Student: The target is Arabidopsis mitochondrial Rho GTPase 3 (MIRO3): RKVVQCFVFGPKNAGKSALLNQFIGRSYDDDSNNNNGSTDEHYAVNMVKEPGVISDTDKTLVLKEVRIKDDGFMLSKEALAACDVAIFIYDSSDEYSWNRAVDMLAEVATIAKDSGYVFPCLMVAAKTDLDPFPVAIQESTRVTQDIGIDAPIPISSKLGDVSNLFRKILTAAEN

The starting binder is a nanobody: QLQLQESGPGLVKPSETLSLTCTVSGGSISSGSYYWGWIRQPPGKGLEWIGHIWYSGRTYYNPSLKSRVTISVDTSKNQFSLKLSSVTAADTAVYYCARETIFDYYFDSRGQGTLVTVSS

Co-folded model of the target and the binder:
Amino acid sequence: RKVVQCFVFGPKNAGKSALLNQFIGRSYDDDSNNNNGSTDEHYAVNMVKEPGVISDTDKTLVLKEVRIKDDGFMLSKEALAACDVAIFIYDSSDEYSWNRAVDMLAEVATIAKDSGYVFPCLMVAAKTDLDPFPVAIQESTRVTQDIGIDAPIPISSKLGDVSNLFRKILTAAEN
Amino acid sequence: QLQLQESGPGLVKPSETLSLTCTVSGGSISSGSYYWGWIRQPPGKGLEWIGHIWYSGRTYYNPSLKSRVTISVDTSKNQFSLKLSSVTAADTAVYYCARETIFDYYFDSRGQGTLVTVSS
């Protein structure tokens, strides 16, 4: 598979737009002419280059930020047909952000199950350079174990953390 | 067509509990895609978010009001409600019920609003 569609969920100010901007502006191999990256108000597209891999094995990753149009909610079972991986980003310093991301995951999982779609879901703990909210590690461990997904993937403003997330998204899509 | 309608007393005495109900028609309150919330606008001031509830009963409250606020849902009546305890004159405002998507901070529907005055 050469193109991976990743839907990006998460509450306001959790870091969705920052992630899309980092994906476009700093694709790990920025010494190359990597101007193929793009973004608009809904999605970002770039190639993900793995170290030591020939460029013809690179994959195109599309990050699609889920947004609501002016007149209503847009997420439907038809929209989820295109989803290869869903990520749910939350602000690790904010318990409200965490709880809302859990609500989003539960609803997306319900819509996917009712539609017969199966795709991996990943939790992403953003702003790990800040102090986590009380009980954050205990709560995230318990919830992710209960629903059968991996522990949240940490990211911060540091460059290496973001590159690791993109690789993990591609790995999840292949399994 | 979704409609939200606030109901409840327009006058509440200081120290008592303000109680409002929002009746939802043209849509189901049991949808997992939405939060059901309350916002208010004191005279001459901007909108203030009070809180919202998911159909499962999970609540989220404005920290400045959290100690005095209870929001509840009655799915059998397609209604949700607000109780604000220990009111003062500062709680005089137009109160709106509203629907917000869980996927973004966006109120896609709200009621016409009801004025609640806190006065002796």

Where do they meet?

Tutor: At a mostly helical patch of the target, where charged R100, D103 and E107 lie beside hydrophobic F9, L75, M104 and V108. In the binder's CDR3 loop, F103 rests against that hydrophobic group and E100 pairs with target R100. Binder Y35 in CDR1, and R58 and Y60 in CDR2, engage target D103. Numbering is sequential along each chain, not an antibody scheme. All structures and binding outcomes here are computed and would need experimental confirmation.

Student: Does Y35E/Y105M bring about stronger binding than the start?

Tutor: No, predicted binding weakens. Binder Y35 hydrogen-bonds to target D103, while binder Y105 lies against target K12, Y96 and R100. A glutamate near target D103 might be repelled, but the variant cannot be placed reliably, so the cause is uncertain.

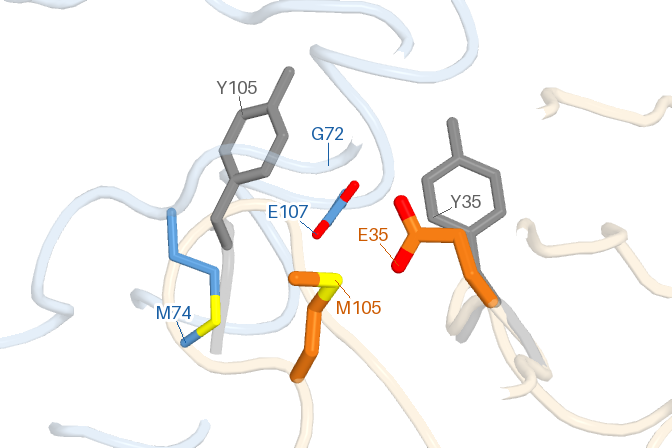
Y35E/Y105M near target G72, M74 and E107, with the old binder overlaid on the new pose, old side chains gray, new ones orange and target residues blue. These views use one predicted model apiece and draw its polar contacts as dashes; only those that persist from model to model count as bonds in the text.

Student: Is Y35I/D104Y likely to reinforce the interaction?

Tutor: No, it is predicted to undermine it, so the start remains the current lead. Isoleucine lacks the hydroxyl that bonds to target D103, and binder D104, whose backbone bonds to target R100, becomes much bulkier. Again the pose is unreliable. Both variants remove binder Y35, suggesting that it matters without isolating it.

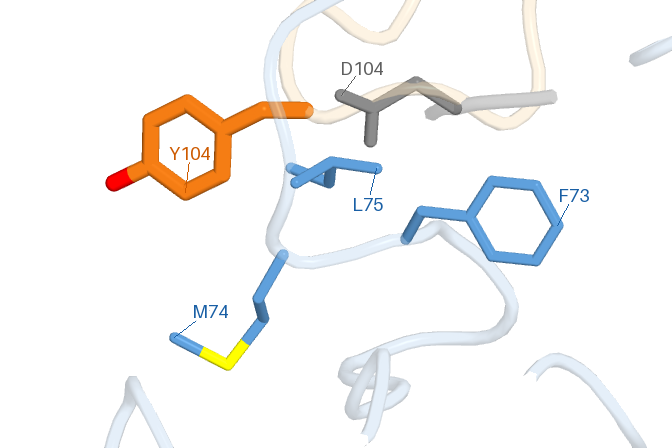
D104Y near target F73, M74 and L75, with the old binder overlaid on the new pose.

Student: Does Y105D/Y106W strengthen the binder's hold?

Tutor: Yes, predicted binding strengthens greatly, making this the current lead. In CDR3, D105 keeps contact with target K12 and forms a salt bridge with target R100. Binder Y106 only grazes target I68 and K69, whereas W106 settles against target I68 and D70. An acid plausibly suits the two basic neighbours, though either edit could contribute.

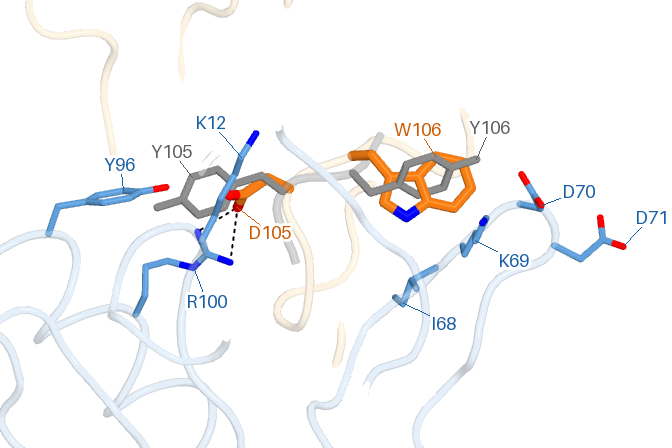
Y105D/Y106W with target K12, I68, D70 and R100.

Student: Could S67N/T101R/D105E give a tighter hold?

Tutor: No, the modelled hold is looser. Framework position 67 has no lasting target contact either way. In CDR3, R101 adds a salt bridge to target D71, and E105 bonds to the backbone of target K12. Elsewhere, binder Y34 leaves target M74 and binder Y35 loses a hydrogen bond to target R100, which may offset those gains.

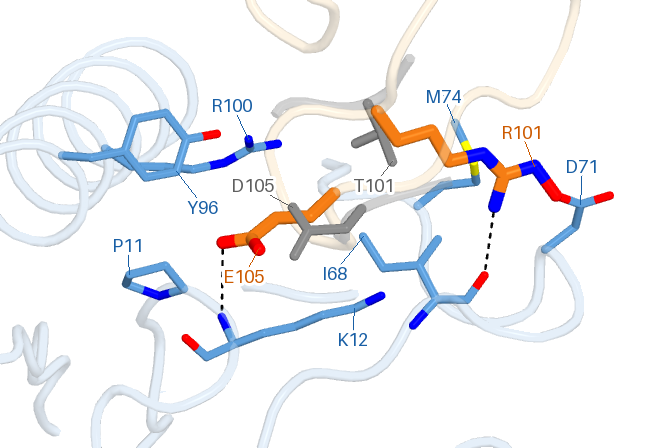
T101R/D105E with target K12, I68, D71 and R100.

Student: Is the W106V variant a better binder than the current lead?

Tutor: No, they are predicted to be on par. The small valine gives up tryptophan's contacts with target I68 and D70 at no evident cost. That suggests the earlier gain owes more to Y105D.

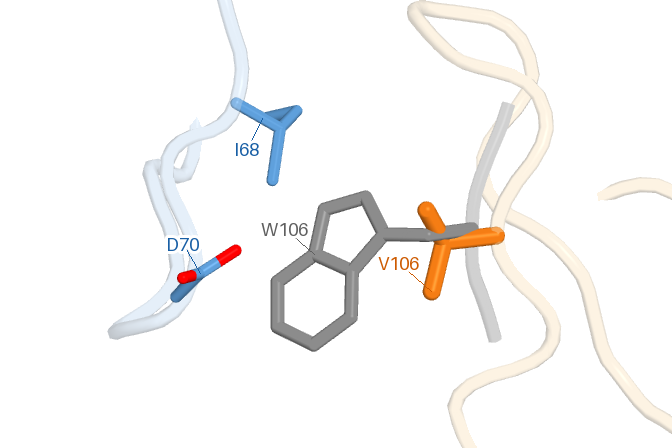
W106V with target I68 and D70.

Student: True or false: D105E/W106E would boost affinity.

Tutor: False; computed affinity stays level. Binder E105 keeps the salt bridge to target R100, and E106 trades tryptophan's packing for a salt bridge to target K12 and a hydrogen bond to target S38. Exposed charge pairs compete with water, which may limit their benefit.

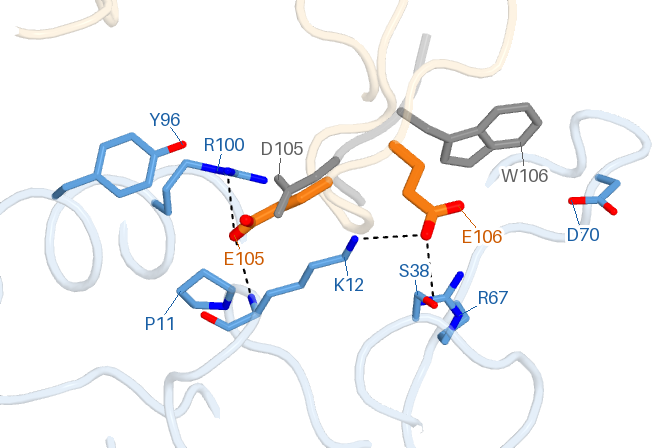
D105E/W106E with target K12, S38, D70 and R100.

Student: Does S67N/D105E bind more strongly than the current lead?

Tutor: No, predicted binding matches it. Binder N67 stays out of the interface, while the longer E105 reaches the backbone of target K12 and still pairs with target R100. Either acid seems acceptable. Since adding T101R to this pair gives the weaker variant seen earlier, arginine appears unfavorable in this background.

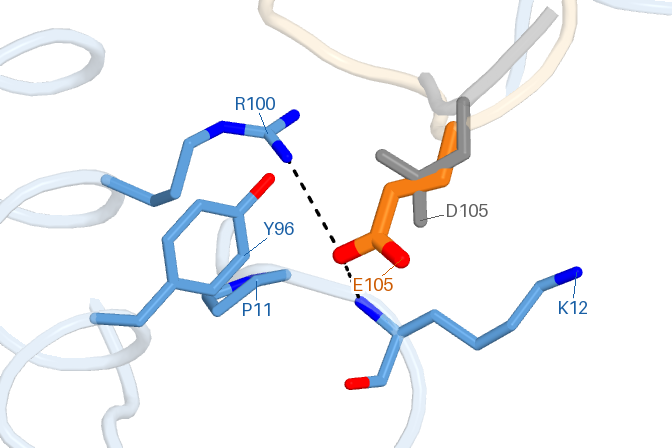
D105E with target P11, K12, Y96 and R100.

Student: Is T101R/D105E/W106Y likely to reinforce the interaction?

Tutor: Yes, it is predicted to, and it becomes the current lead. Binder R101 touches target I68, as threonine does, and its backbone bonds to target R100. Binder E105 lies along target P11, K12 and R100, while the salt bridge to R100 passes to binder E100. The restored Y106 has no persistent contact. T101R/D105E thus fares differently with different accompanying edits, and no single edit earns the credit.

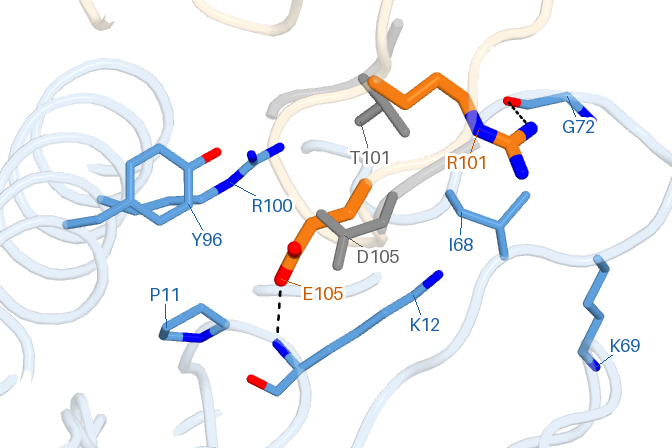
T101R/D105E with target P11, K12, I68 and R100.

Student: Does G37S/S67N/D104L strengthen binding?

Tutor: No, computed binding gets weaker. Binder positions 37, in CDR1, and 67 stay off the target. Leucine at 104 touches target I68 just as aspartate does, but binder R101 loses its contact there. Removing the charge may unsettle CDR3, although G37S could also be responsible.

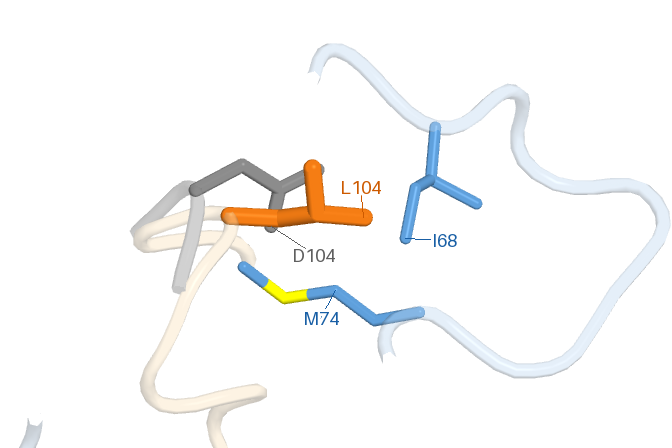
D104L with target I68 and M74.

Student: Could G37S/S67N/D104M tighten the hold?

Tutor: No, the predicted hold is far looser than the current lead's. Binder M104 also meets target I68, and binder R101 again loses it. Only position 104 differs from the previous variant, so methionine seems less suitable than leucine here, though the contacts don't explain why.

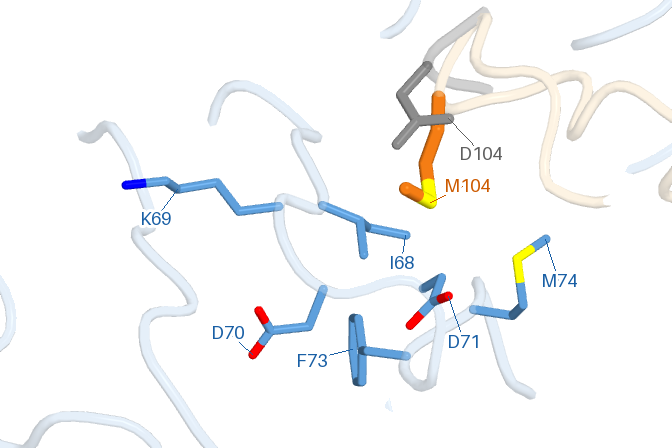
D104M with target I68, K69, D70 and M74.

Student: Does S67N alone make a better binder?

Tutor: No, it is modelled as on par with the current lead, which stays. Neither serine nor asparagine engages the target from this framework position. That points to the other edits as the trouble in the two preceding variants.

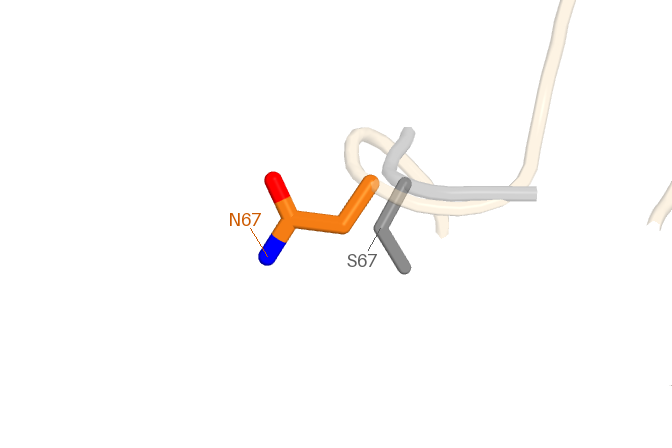
S67N, with no target residue close enough to draw.

Student: True or false: S67N/I102M would raise affinity.

Tutor: True, predicted affinity goes up, and both edits join the current lead. In CDR3, M102 keeps isoleucine's backbone hydrogen bond to target R100 and its contacts with target D103 and M104, while also reaching target E107. As S67N alone is neutral, I102M is the likely cause, perhaps because its longer, flexible chain fits better along the helix.

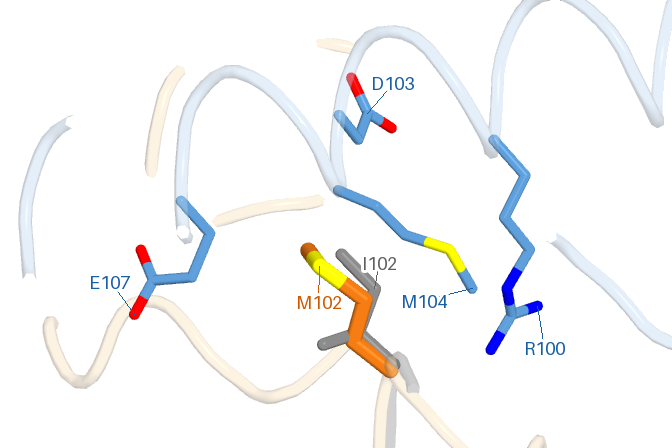
I102M with target R100, D103, M104 and E107.

Student: Does Y106E bring about stronger binding?

Tutor: No, computed binding matches the current lead, so tyrosine stays. Glutamate gives this otherwise unengaged binder position a salt bridge to target K12, but as with the earlier glutamate here, no net gain follows.

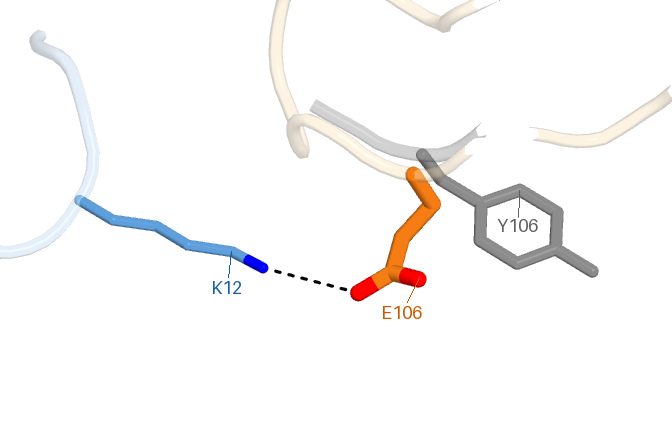
Y106E with target K12.

Student: Is Y34F likely to reinforce the interaction?

Tutor: No, it is expected to leave it as is. Without its hydroxyl, this CDR1 ring shifts from target M74 to target F73, plausibly an even exchange of hydrophobic partners.

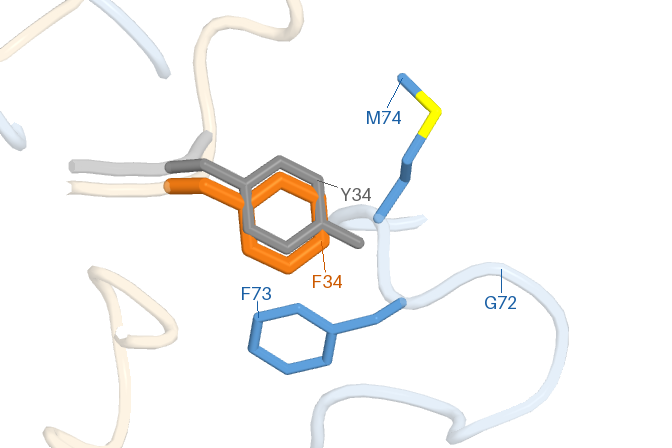
Y34F with target G72, F73 and M74.

Student: Which design comes out best overall?

Tutor: The one carrying S67N/T101R/I102M/Y105E, predicted to bind far better than the start: QLQLQESGPGLVKPSETLSLTCTVSGGSISSGSYYWGWIRQPPGKGLEWIGHIWYSGRTYYNPSLKNRVTISVDTSKNQFSLKLSSVTAADTAVYYCARERMFDEYFDSRGQGTLVTVSS

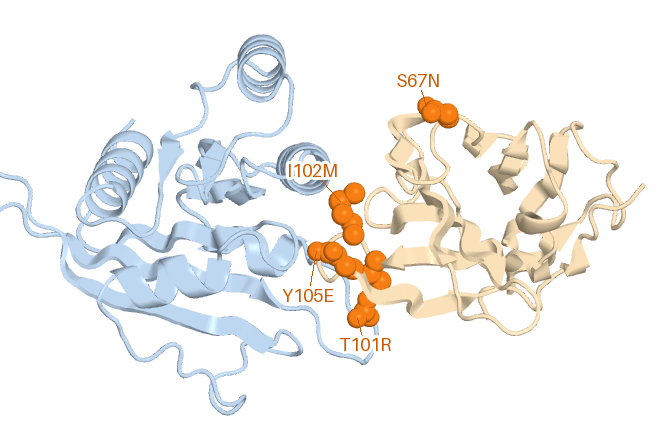
The whole final complex, with the target pale blue, the binder pale orange and side chains that differ from the start as orange spheres.

Student: What does this target want from a binder?

Tutor: The predictions favor an acid at binder position 105, beside target K12 and R100, and methionine at binder 102, along the target helix. Binder R101 belongs to the best combination, but its value depends on context.

The modelled interface also rests on the binder's aromatic F103 against the hydrophobic patch, its acidic E100 opposite target R100, and its Y35, W54 and R58 offering a hydroxyl, a broad ring and a positive charge to target D103. None of these is varied alone. Binder positions 34, 67 and 106 tolerate the single edits tried.

The predictions argue against the combinations that replace binder Y35 or pair G37S with a hydrophobic residue at 104, and against assuming that an extra salt bridge means a tighter hold.